Mutating an antibody Fv against Selenoprotein F

The target was Selenoprotein F from Brassicaceae, possibly a single domain of it: MKCCADDSEDSMSKITYSGAILEVCMRKLVFYPEIVGFIEEEKEKFPSVKVQYIFNSPPKLIMLDEDGEQKETIRIDNWKREHLLQYMREKVKPTSAS

The starting Fv, numbered sequentially along each chain, was: VH: QVQLVQSGAEVKKPGSSVKVSCKASGGTFKKGSTSWVRQAPGQGLEWMGGIYLAADFTNYAQKFQGRVTITADESTSTAYMELSSLRSEDTAVYYCARKESFFNPLAFWGQGTLVTVSS VL: DIVMTQSPDSLAVSLGERATINCKSSQSLLDFFKTKNYLAWYQQKPGQPPKLLIYWADKRESGVPDRFSGSGSGTDFTLTISSLQAEDVAVYYCQQDLLFPYTFGQGTKVEIK

The predicted pose of the binder on its target:
């Protein structure tokens, strides 16, 4: 494949996003304590991450580019709070407030 | 220690609205939730709804859907409950109560606000 | 909605004797991991707000006397006052906070015989 001649999996791992949608079912929050812990304690650090409540939706991250287009969707059903926090630190661009 | 102080008693006419405030001190207002629970004279406790600021959602018991609005002002650490189209059956003591986090109980209660609906 | 049913509606107990209040939920209050029951017990005296006694079915809130204990799991729960004191005269409510809307039992009035 000529399109893979100089590809590196490491270059894809450096992708950052301008924001994300954390999508979850409101009635099922009780079953995802790690995600609730993130929403309550950590999400505030990431103003470009929005929580969206969709009926029967399994928990997922929808990563957005600067145009608001969905670039990646990740199921996070079994993610630990620390993993979710670390992923956001590494993958979500800081706000440009200053 | 979390303390909740509610606005004073109100006398209202049928068909009007009432808005009760609940000011929190101590703890972290954005974390956890504020619920509103009412108690008619001689009756039990009835959950009306609640607001979770960190999670950016509000939920209402079906009985009150369309008549109750629950809001909060993070800058003043104050939650509000507004009940519209009042009837005599809405005469009750209205309590605010707080959870410190989603899985914790409603551990902190305001002193209650008596709302009397009479002609 | 999860219906919470208490029994009895009222209870008269001699000072120093055991008081037992039952609460039944219309569905299990045990979380998915089967580690916690989202059931609380409240005490309410006339003219006062409810006071939390027990949470997660069997955990005593700070400052609550040792004579208060909670037990049970799933759909069947019990509040026990091992040695009734005069200041325990009140109405007691069970409450679930597993699913919205949160719901309370109808209350149990405890009196001195």
């Amino acid at each position: 494949m000529k399109c893979c001649a100089d590809d590196s999996e490491d270059s894809m791992s450096k992708i950052t996003y301008s924001g994300a949608i954390l999508e979850v079912c409101m009635r099922k929050l009780v079953f995802y304590p790690e995600i609730v812990g993130f929403i309550e304690e950590e999400k505030e650090k990431f103003p470009s991450v929005k929580v969206q409540y969709i009926f029967n939706s399994p928990p997922k991250l929808i990563m957005l580019d600067e145009d608001g287009e969905q670039k990646e969707t990740i199921r996070i059903d079994n993610w630990k709070r620390e993993h979710l926090l670390q992923y956001m630190r590494e993958k979500v661009k800081p706000t440009s407030a200053s | 220690q979390v303390q909740l102080v509610q606005s004073g008693a109100e006398v209202k006419k049928p068909g009007s609205s009432v808005k009760v405030s609940c000011k929190a001190s101590g703890g972290t207002f954005k974390k956890g939730s504020t619920s509103w629970v009412r108690q008619a004279p001689g009756q039990g406790l009835e959950w009306m709804g609640g607001i979770y600021l960190a999670a950016d959602f509000t939920n209402y018991a079906q009985k009150f859907q369309g008549r109750v609005t629950i809001t909060a002002d993070e800058s003043t650490s104050t939650a509000y409950m507004e009940l519209s189209s009042l009837r005599s059956e809405d005469t009750a003591v209205y309590y605010c109560a707080r959870k410190e986090s989603f899985f914790n109980p409603l551990a902190f209660w305001g002193q209650g606000t008596l709302v009397t609906v009479s002609s | 909605d999860i219906v919470m049913t208490q029994s009895p509606d009222s209870l008269a107990v001699s000072l120093g004797e055991r008081a037992t209040i039952n609460c039944k939920s219309s569905q299990s209050l045990l979380d998915f991991f089967k580690t916690k029951n989202y059931l609380a017990w409240y005490q309410q005296k006339p003219g006062q707000p409810p006071k939390l006694l027990i949470y997660w079915a069997d955990k005593r809130e700070s400052g609550v006397p040792d004579r208060f204990s909670g037990s049970g799991s799933g759909t069947d729960f019990t509040l026990t006052i091992s040695s009734l004191q005069a200041e325990d005269v009140a109405v007691y409510y069970c409450q679930q906070d597993l699913l919205f809307p949160y719901t309370f039992g109808q209350g149990t009035k405890v009196e001195i015989k």

All structures and effects on binding described here are a model's predictions, presumably reasonable but not measured.

Round 1 tested H:F102E (H: and L: mark the binder's heavy and light chains; unprefixed residues are the target's). H:Phe102, in CDR-H3, lay against the helical residues Leu29, Val30 and Val36 and formed a backbone hydrogen bond with Glu40. The variant ranked worse and was dropped. The model could not place it reliably, but a carboxylate would probably be uncomfortable among greasy side chains and beside another glutamate.

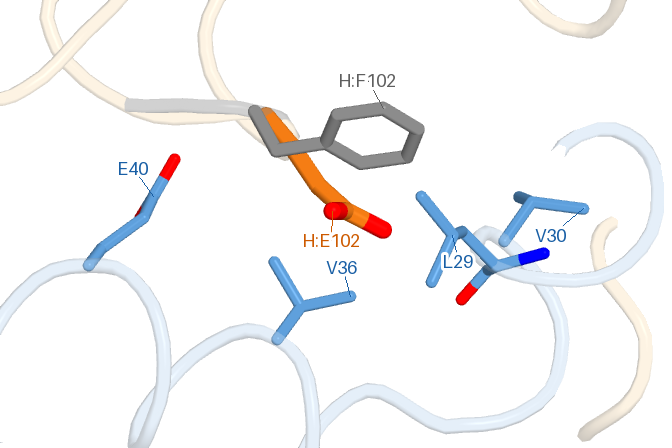
H:F102E laid onto the earlier design's pose near Leu29, Val30, Val36 and Glu40, with the old side chain gray, the new one orange and target residues blue. Only one of the repeated predictions is pictured each time, with dashes for its possible hydrogen bonds; the text counts only contacts that most of the models share.

Round 2 tried L:F32L in CDR-L1, where the phenylalanine rested against Phe31. Predicted binding was essentially unchanged, so the starting design remained the current lead. Leucine still met Phe31, and L:Tyr38 gained contact with Val30. An aromatic ring was apparently unnecessary here.

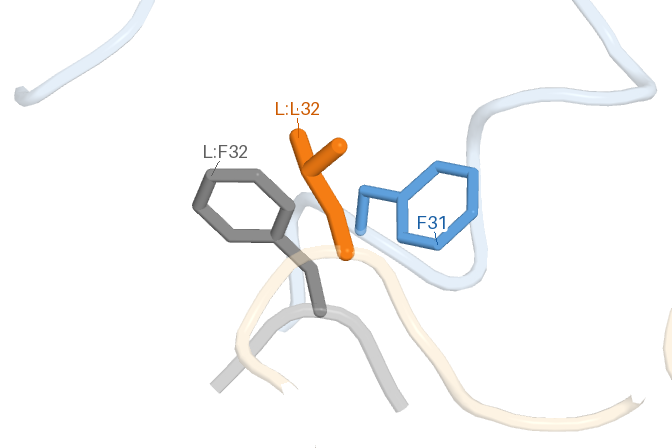
L:F32L beside Phe31.

Round 3 combined H:D56T/H:F102S. H:Asp56, in CDR-H2, only grazed Tyr53, whereas H:Phe102 covered Leu29, Val30 and Val36. This pair was a poorer predicted binder and was not kept. Its position on the target was uncertain. A small, polar serine would leave the hydrophobic patch uncovered, which fits round 1, although H:D56T may also have contributed.

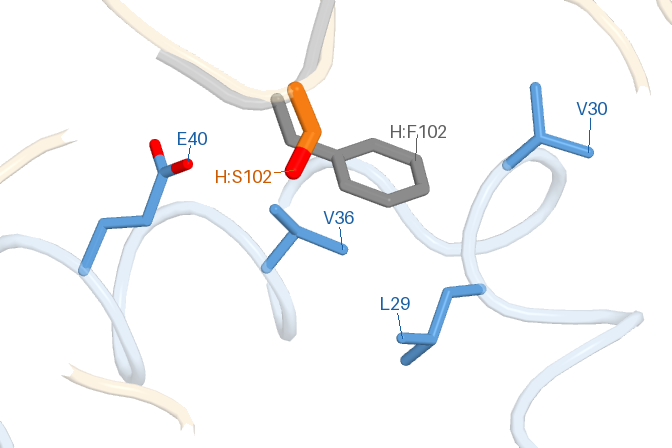
H:F102S laid onto the earlier design's pose, with Leu29, Val30, Val36 and Glu40.

Round 4 paired L:F32Y/L:L98G, replacing the partner of Phe31 and a CDR-L3 leucine that touched Val30. The modelled interface deteriorated, and the current lead stood. No dependable arrangement emerged. Glycine removes the side chain and loosens the backbone, a more drastic change than adding a hydroxyl, so it was the likelier cause, though this round could not separate them.

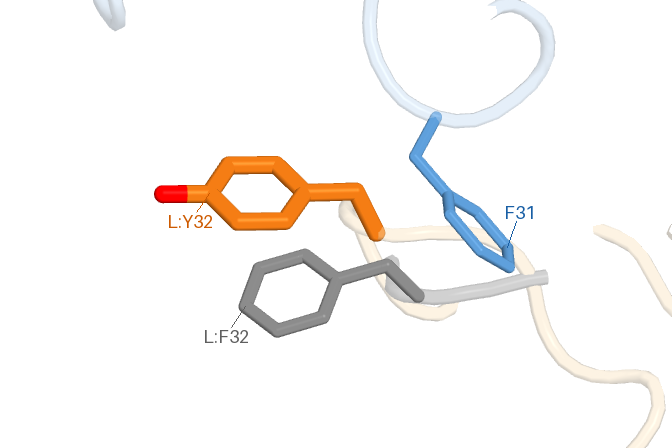
L:F32Y with Phe31.

Round 5 introduced H:F103D in CDR-H3, where the ring contacted Val30, Pro33 and Val36. The mutation was predicted to impair binding and was discarded. Again the model found no convincing placement. Aspartate is short and costly to strip of water, and these nonpolar residues presumably offered nothing to compensate.

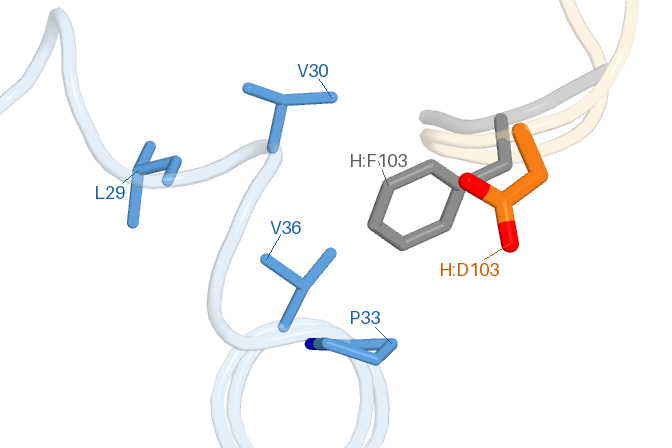
H:F103D laid onto the earlier design's pose near Leu29, Val30, Pro33 and Val36.

Round 6 made H:F57L in CDR-H2, where phenylalanine leaned on Met26 and the strand residue Tyr53. The variant was a better predicted binder and became the current lead. Leucine kept both partners, while H:Asn59 reached Met26 and L:Phe100 gained a backbone hydrogen bond with Arg27. Since its own partners were unchanged, the benefit may have come from neighbouring residues settling differently.

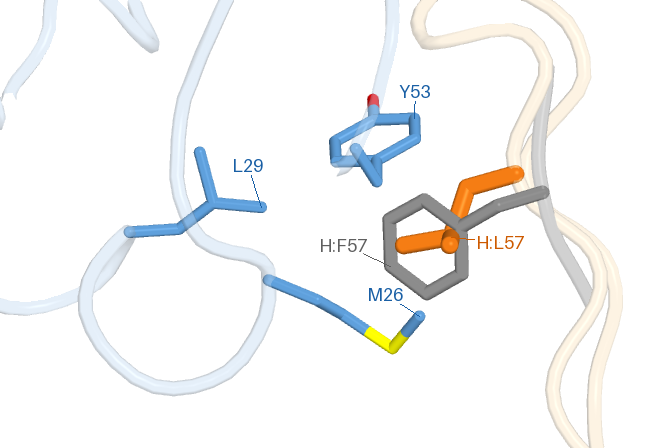
H:F57L among Met26, Leu29 and Tyr53.

Round 7 altered CDR-L1 with L:L30A/L:F32L/L:F33N. L:Leu30 had no consistent target contact, L:Phe32 met Phe31, and L:Phe33 touched Pro33. The design ranked better, and all three mutations were carried forward. L:Leu32 stayed against Phe31, but neither L:Ala30 nor L:Asn33 engaged the target steadily. The contacts did not explain the gain, although they suggested that this loop's contact with Pro33 was dispensable.

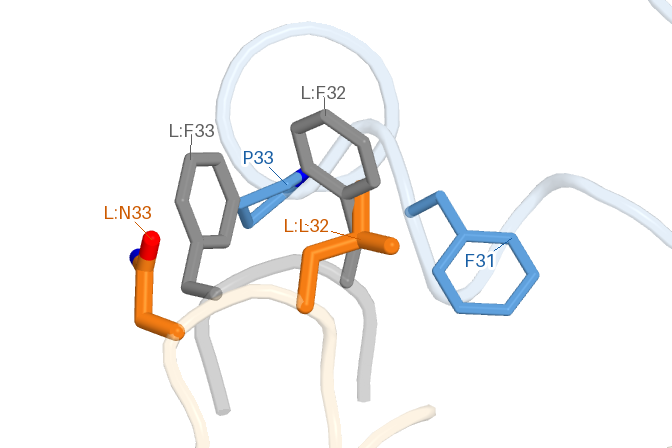
L:F32L and L:F33N with Phe31 and Pro33.

Round 8 examined H:K31R in CDR-H1, where the lysine formed a salt bridge with Glu41. The ranking hardly moved, and lysine stayed. Arginine preserved the bridge and also lay along Glu41, suggesting that either positive side chain could serve at this acidic stretch of helix.

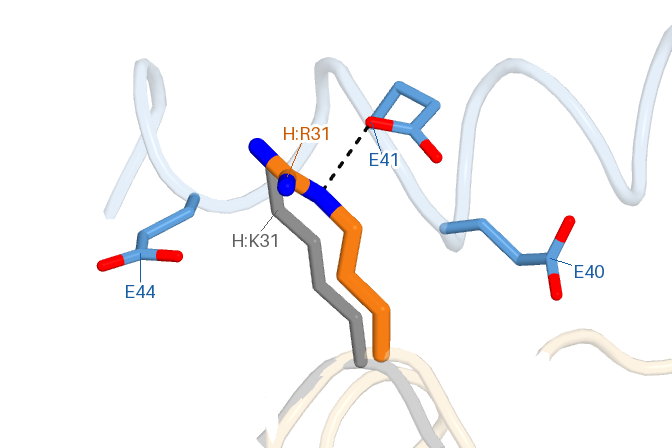
H:K31R near Glu40, Glu41 and Glu44.

Round 9 brought together H:F102R/H:F103Y/L:P101D. The two phenylalanines covered Leu29, Val30, Pro33 and Val36 between them, and L:Pro101, in CDR-L3, just brushed Arg27. The result was a far poorer predicted binder and was rejected. H:Arg102 hydrogen-bonded to the Leu29 backbone and touched Val36, H:Tyr103 retained only Pro33, and L:Asp101 formed a salt bridge with Arg27. However, neither heavy-chain position still covered Val30, the backbone bond to Glu40 was gone, and L:Phe100 lost Met26 and its bond to Arg27. New polar interactions apparently could not repay those losses, though no single mutation could be blamed.

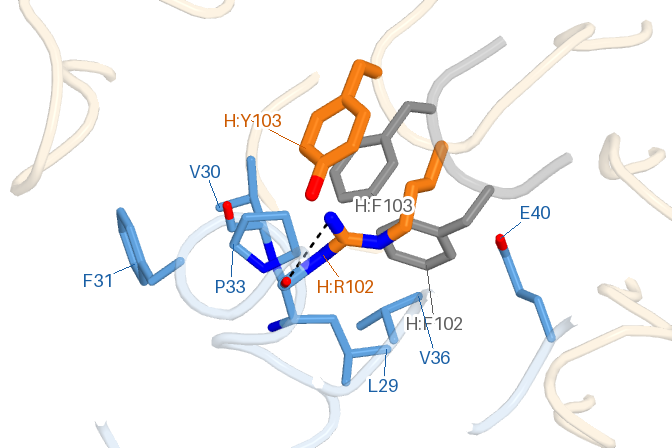
H:F102R and H:F103Y with Leu29, Val30, Pro33, Val36 and Glu40.

Round 10 tested H:A55V/H:S101T/L:L99Y. H:Ala55, in CDR-H2, made a backbone hydrogen bond with Tyr53. H:Ser101 in CDR-H3 lightly touched Glu40, and L:Leu99 in CDR-L3 skimmed Arg27, Val30 and Phe31. The variant ranked far worse and was set aside. It could not be positioned with confidence. Every replacement was bulkier, so crowding was plausible, perhaps disturbing the close backbone approach to Tyr53, but the cause remained unresolved.

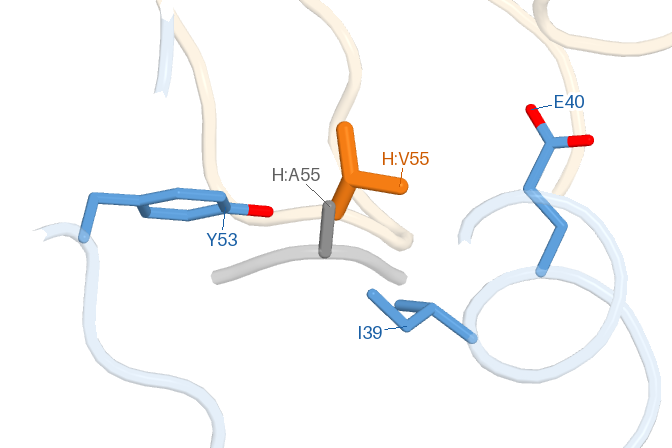
H:A55V beside Ile39, Glu40 and Tyr53.

Round 11 changed CDR-H2 with H:Y52W/H:L57Y. H:Tyr52 touched Glu40 and hydrogen-bonded to it, while H:Leu57 contacted Met26 and Tyr53. The modelled interface improved, making this the current lead. H:Trp52 kept both interactions with Glu40 and extended over Met26, Leu29 and Val36, and H:Tyr57 held the same partners as leucine. Elsewhere, H:Lys31 gained contact with Glu40 and L:Leu99 with Arg27, while the H:Asn59 contact and L:Phe100 bond from round 6 disappeared. Tryptophan offers a broad nonpolar face together with a hydrogen-bond donor, which seemed well suited to a hydrophobic patch bordered by glutamate. Its contribution was not isolated, however.

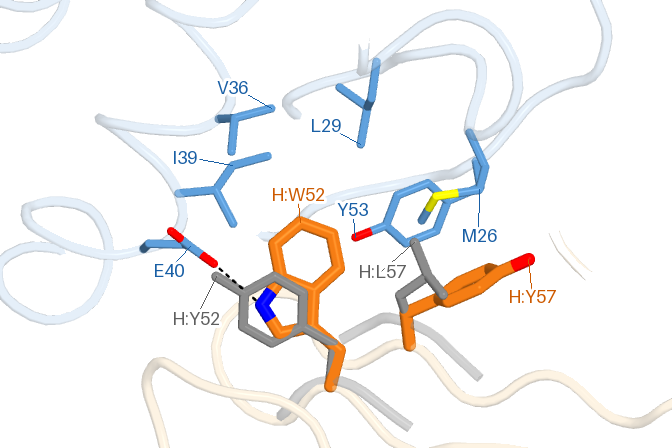
H:Y52W and H:L57Y with Met26, Leu29, Val36, Glu40 and Tyr53.

Round 12 applied H:Y57F/H:F103M/L:Y38H. H:Tyr57 lay against Met26 and Tyr53, H:Phe103 spanned Val30, Pro33 and Val36, and L:Tyr38 in CDR-L1 met Val30. The combination was predicted to impair binding severely, and none of it was retained. H:Phe57 kept its partners and H:Ser101 gained a hydrogen bond to Glu40, but H:Met103 missed Pro33 and L:His38 scarcely reached Val30. Thinner coverage of the hydrophobic patch was a likely reason, with the share of each mutation unknown.

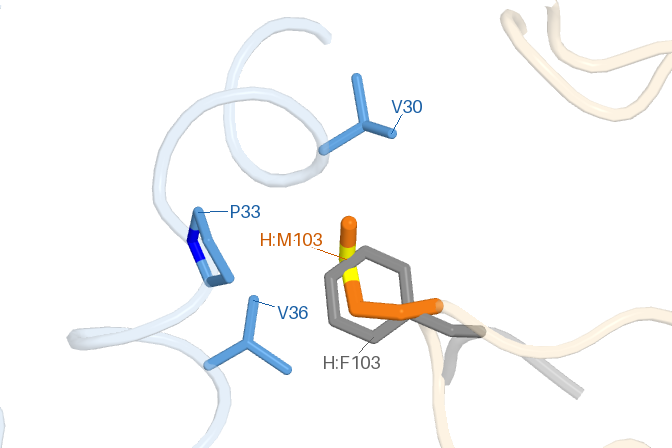
H:F103M with Val30, Pro33 and Val36.

Round 13 tried L:L32Y/L:L99M, replacing leucines that contacted Phe31 and Arg27, respectively. The design ranked about level with the current lead, which was kept. Each new side chain met the same partner as before. Methionine, like leucine, could presumably lie along the nonpolar stem of Arg27.

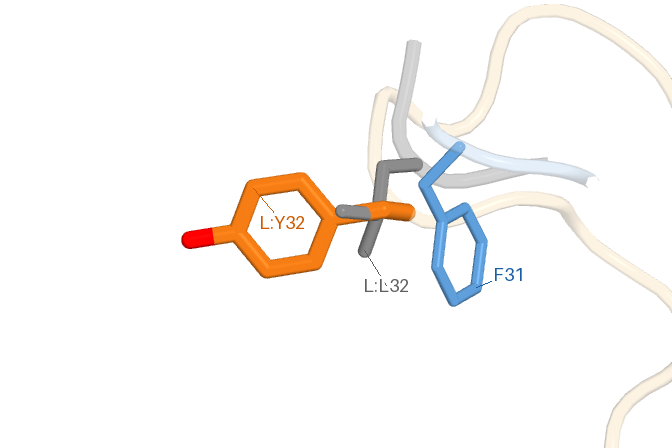
L:L32Y next to Phe31.

Round 14 tested L:L32Y alone, again replacing the leucine against Phe31. Predicted binding showed no real change, and leucine remained. Tyrosine maintained the contact, so phenylalanine, leucine and tyrosine all seemed acceptable here. This also pointed toward L:L98G as the trouble in round 4, although the surrounding sequence had since changed.

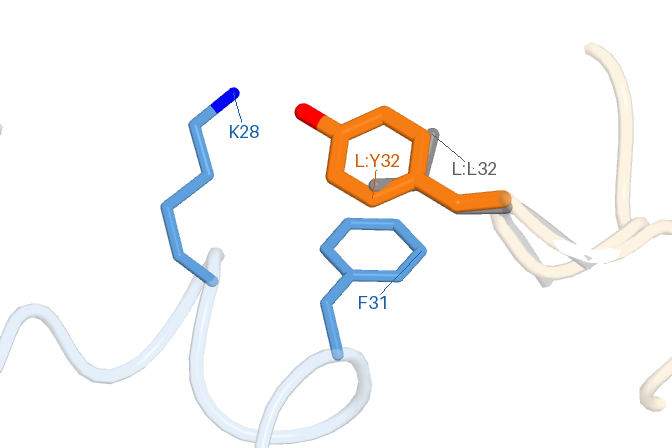
L:L32Y with Lys28 and Phe31.

Round 15 combined H:K30R/H:K31R/L:K34G. In CDR-H1, H:Lys30 formed a salt bridge with Glu44, while H:Lys31 touched Glu40 and Glu41 and bridged to Glu41. L:Lys34, in CDR-L1, had no stable target contact. These mutations were predicted to improve binding and entered the current lead. H:Arg30 kept the Glu44 bridge, H:Arg31 now bridged both Glu40 and Glu41, and L:Gly34 had no steady partner. The framework residue H:Glu74 also came near Glu44, a potentially repulsive pairing. Arginine's broad charged group may have suited the clustered glutamates, but H:K31R alone had been neutral in round 8, so the gain might have depended on the other mutations or the newer background.

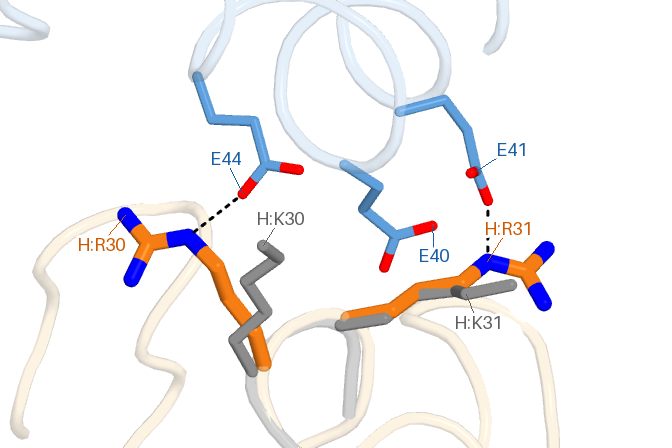
H:K30R and H:K31R facing Glu40, Glu41 and Glu44.

Round 16 made L:L98V, shortening the CDR-L3 side chain that contacted Val30. The modelled interface was about as good as before, and the mutation was not adopted. Valine still reached Val30, suggesting that a smaller hydrophobic side chain was enough.

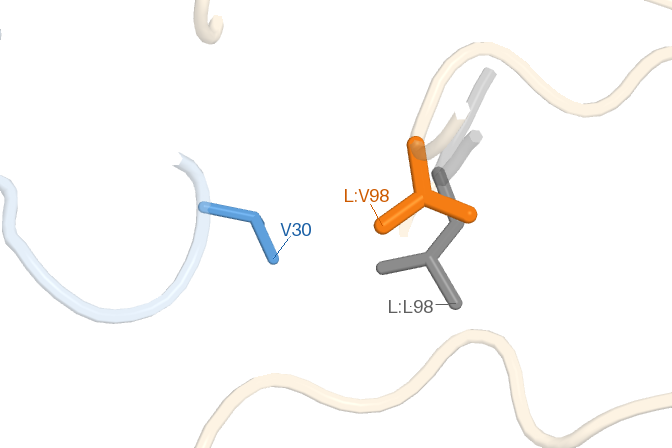
L:L98V beside Val30.

Round 17 tested L:K59T in CDR-L2, where lysine made no lasting contact with the target. The variant was neither a better nor a poorer predicted binder, so the current lead stood. Threonine likewise lacked a partner, which probably explained the indifference. H:Arg30 came close to the like-charged Lys43 without evident cost.

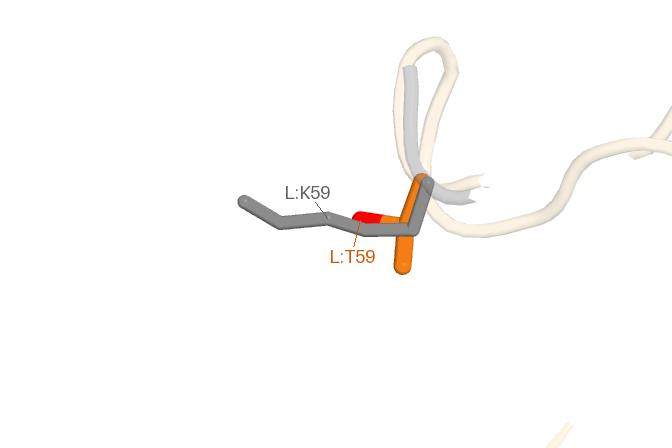
L:K59T, with no target residue near enough to be drawn.

The best design overall came from round 15. It carried H:K30R/H:K31R/H:Y52W/H:F57Y and L:L30A/L:F32L/L:F33N/L:K34G, ranked far better than the start, and had a confidently predicted interface.

Its sequence was: VH: QVQLVQSGAEVKKPGSSVKVSCKASGGTFRRGSTSWVRQAPGQGLEWMGGIWLAADYTNYAQKFQGRVTITADESTSTAYMELSSLRSEDTAVYYCARKESFFNPLAFWGQGTLVTVSS VL: DIVMTQSPDSLAVSLGERATINCKSSQSLADLNGTKNYLAWYQQKPGQPPKLLIYWADKRESGVPDRFSGSGSGTDFTLTISSLQAEDVAVYYCQQDLLFPYTFGQGTKVEIK

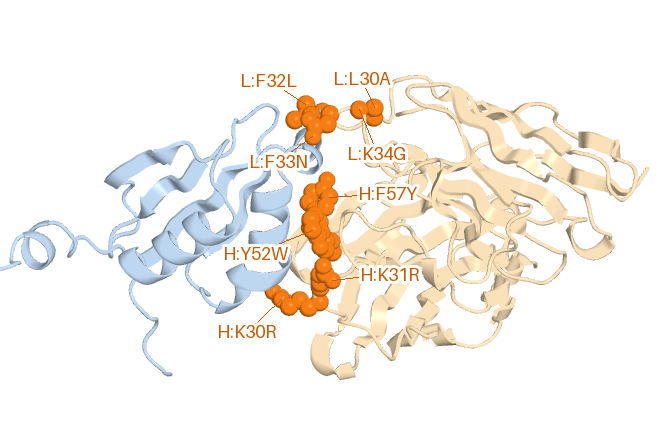
The whole final complex, with the target pale blue, the binder pale orange and side chains that differ from the start as orange spheres.

The predictions favored, above all, broad hydrophobic coverage of Met26, Leu29, Val30, Pro33 and Val36. H:Phe102 and H:Phe103 supplied much of it, and every variant that replaced either ranked worse. H:Trp52 extended that coverage while hydrogen-bonding to Glu40, and L:Tyr38, L:Leu98 and L:Phe100 completed it at Val30 and Met26.

Around this patch, the predictions favored positive side chains at H:30 and H:31 facing Glu40, Glu41 and Glu44, with arginines in the best design, and a small H:Ala55 keeping its backbone bond to Tyr53. There was more latitude at H:57 and L:32, where leucine or an aromatic ring made the contact, and at L:98 and L:99, which tolerated valine and methionine, respectively.

The clearest thing to avoid was an acidic side chain at H:102 or H:103. With less certainty, because the mutations came in groups, the predictions also argued against serine or arginine at H:102, glycine at L:98, histidine at L:38, extra bulk at H:55, and giving up hydrophobic coverage for a new salt bridge.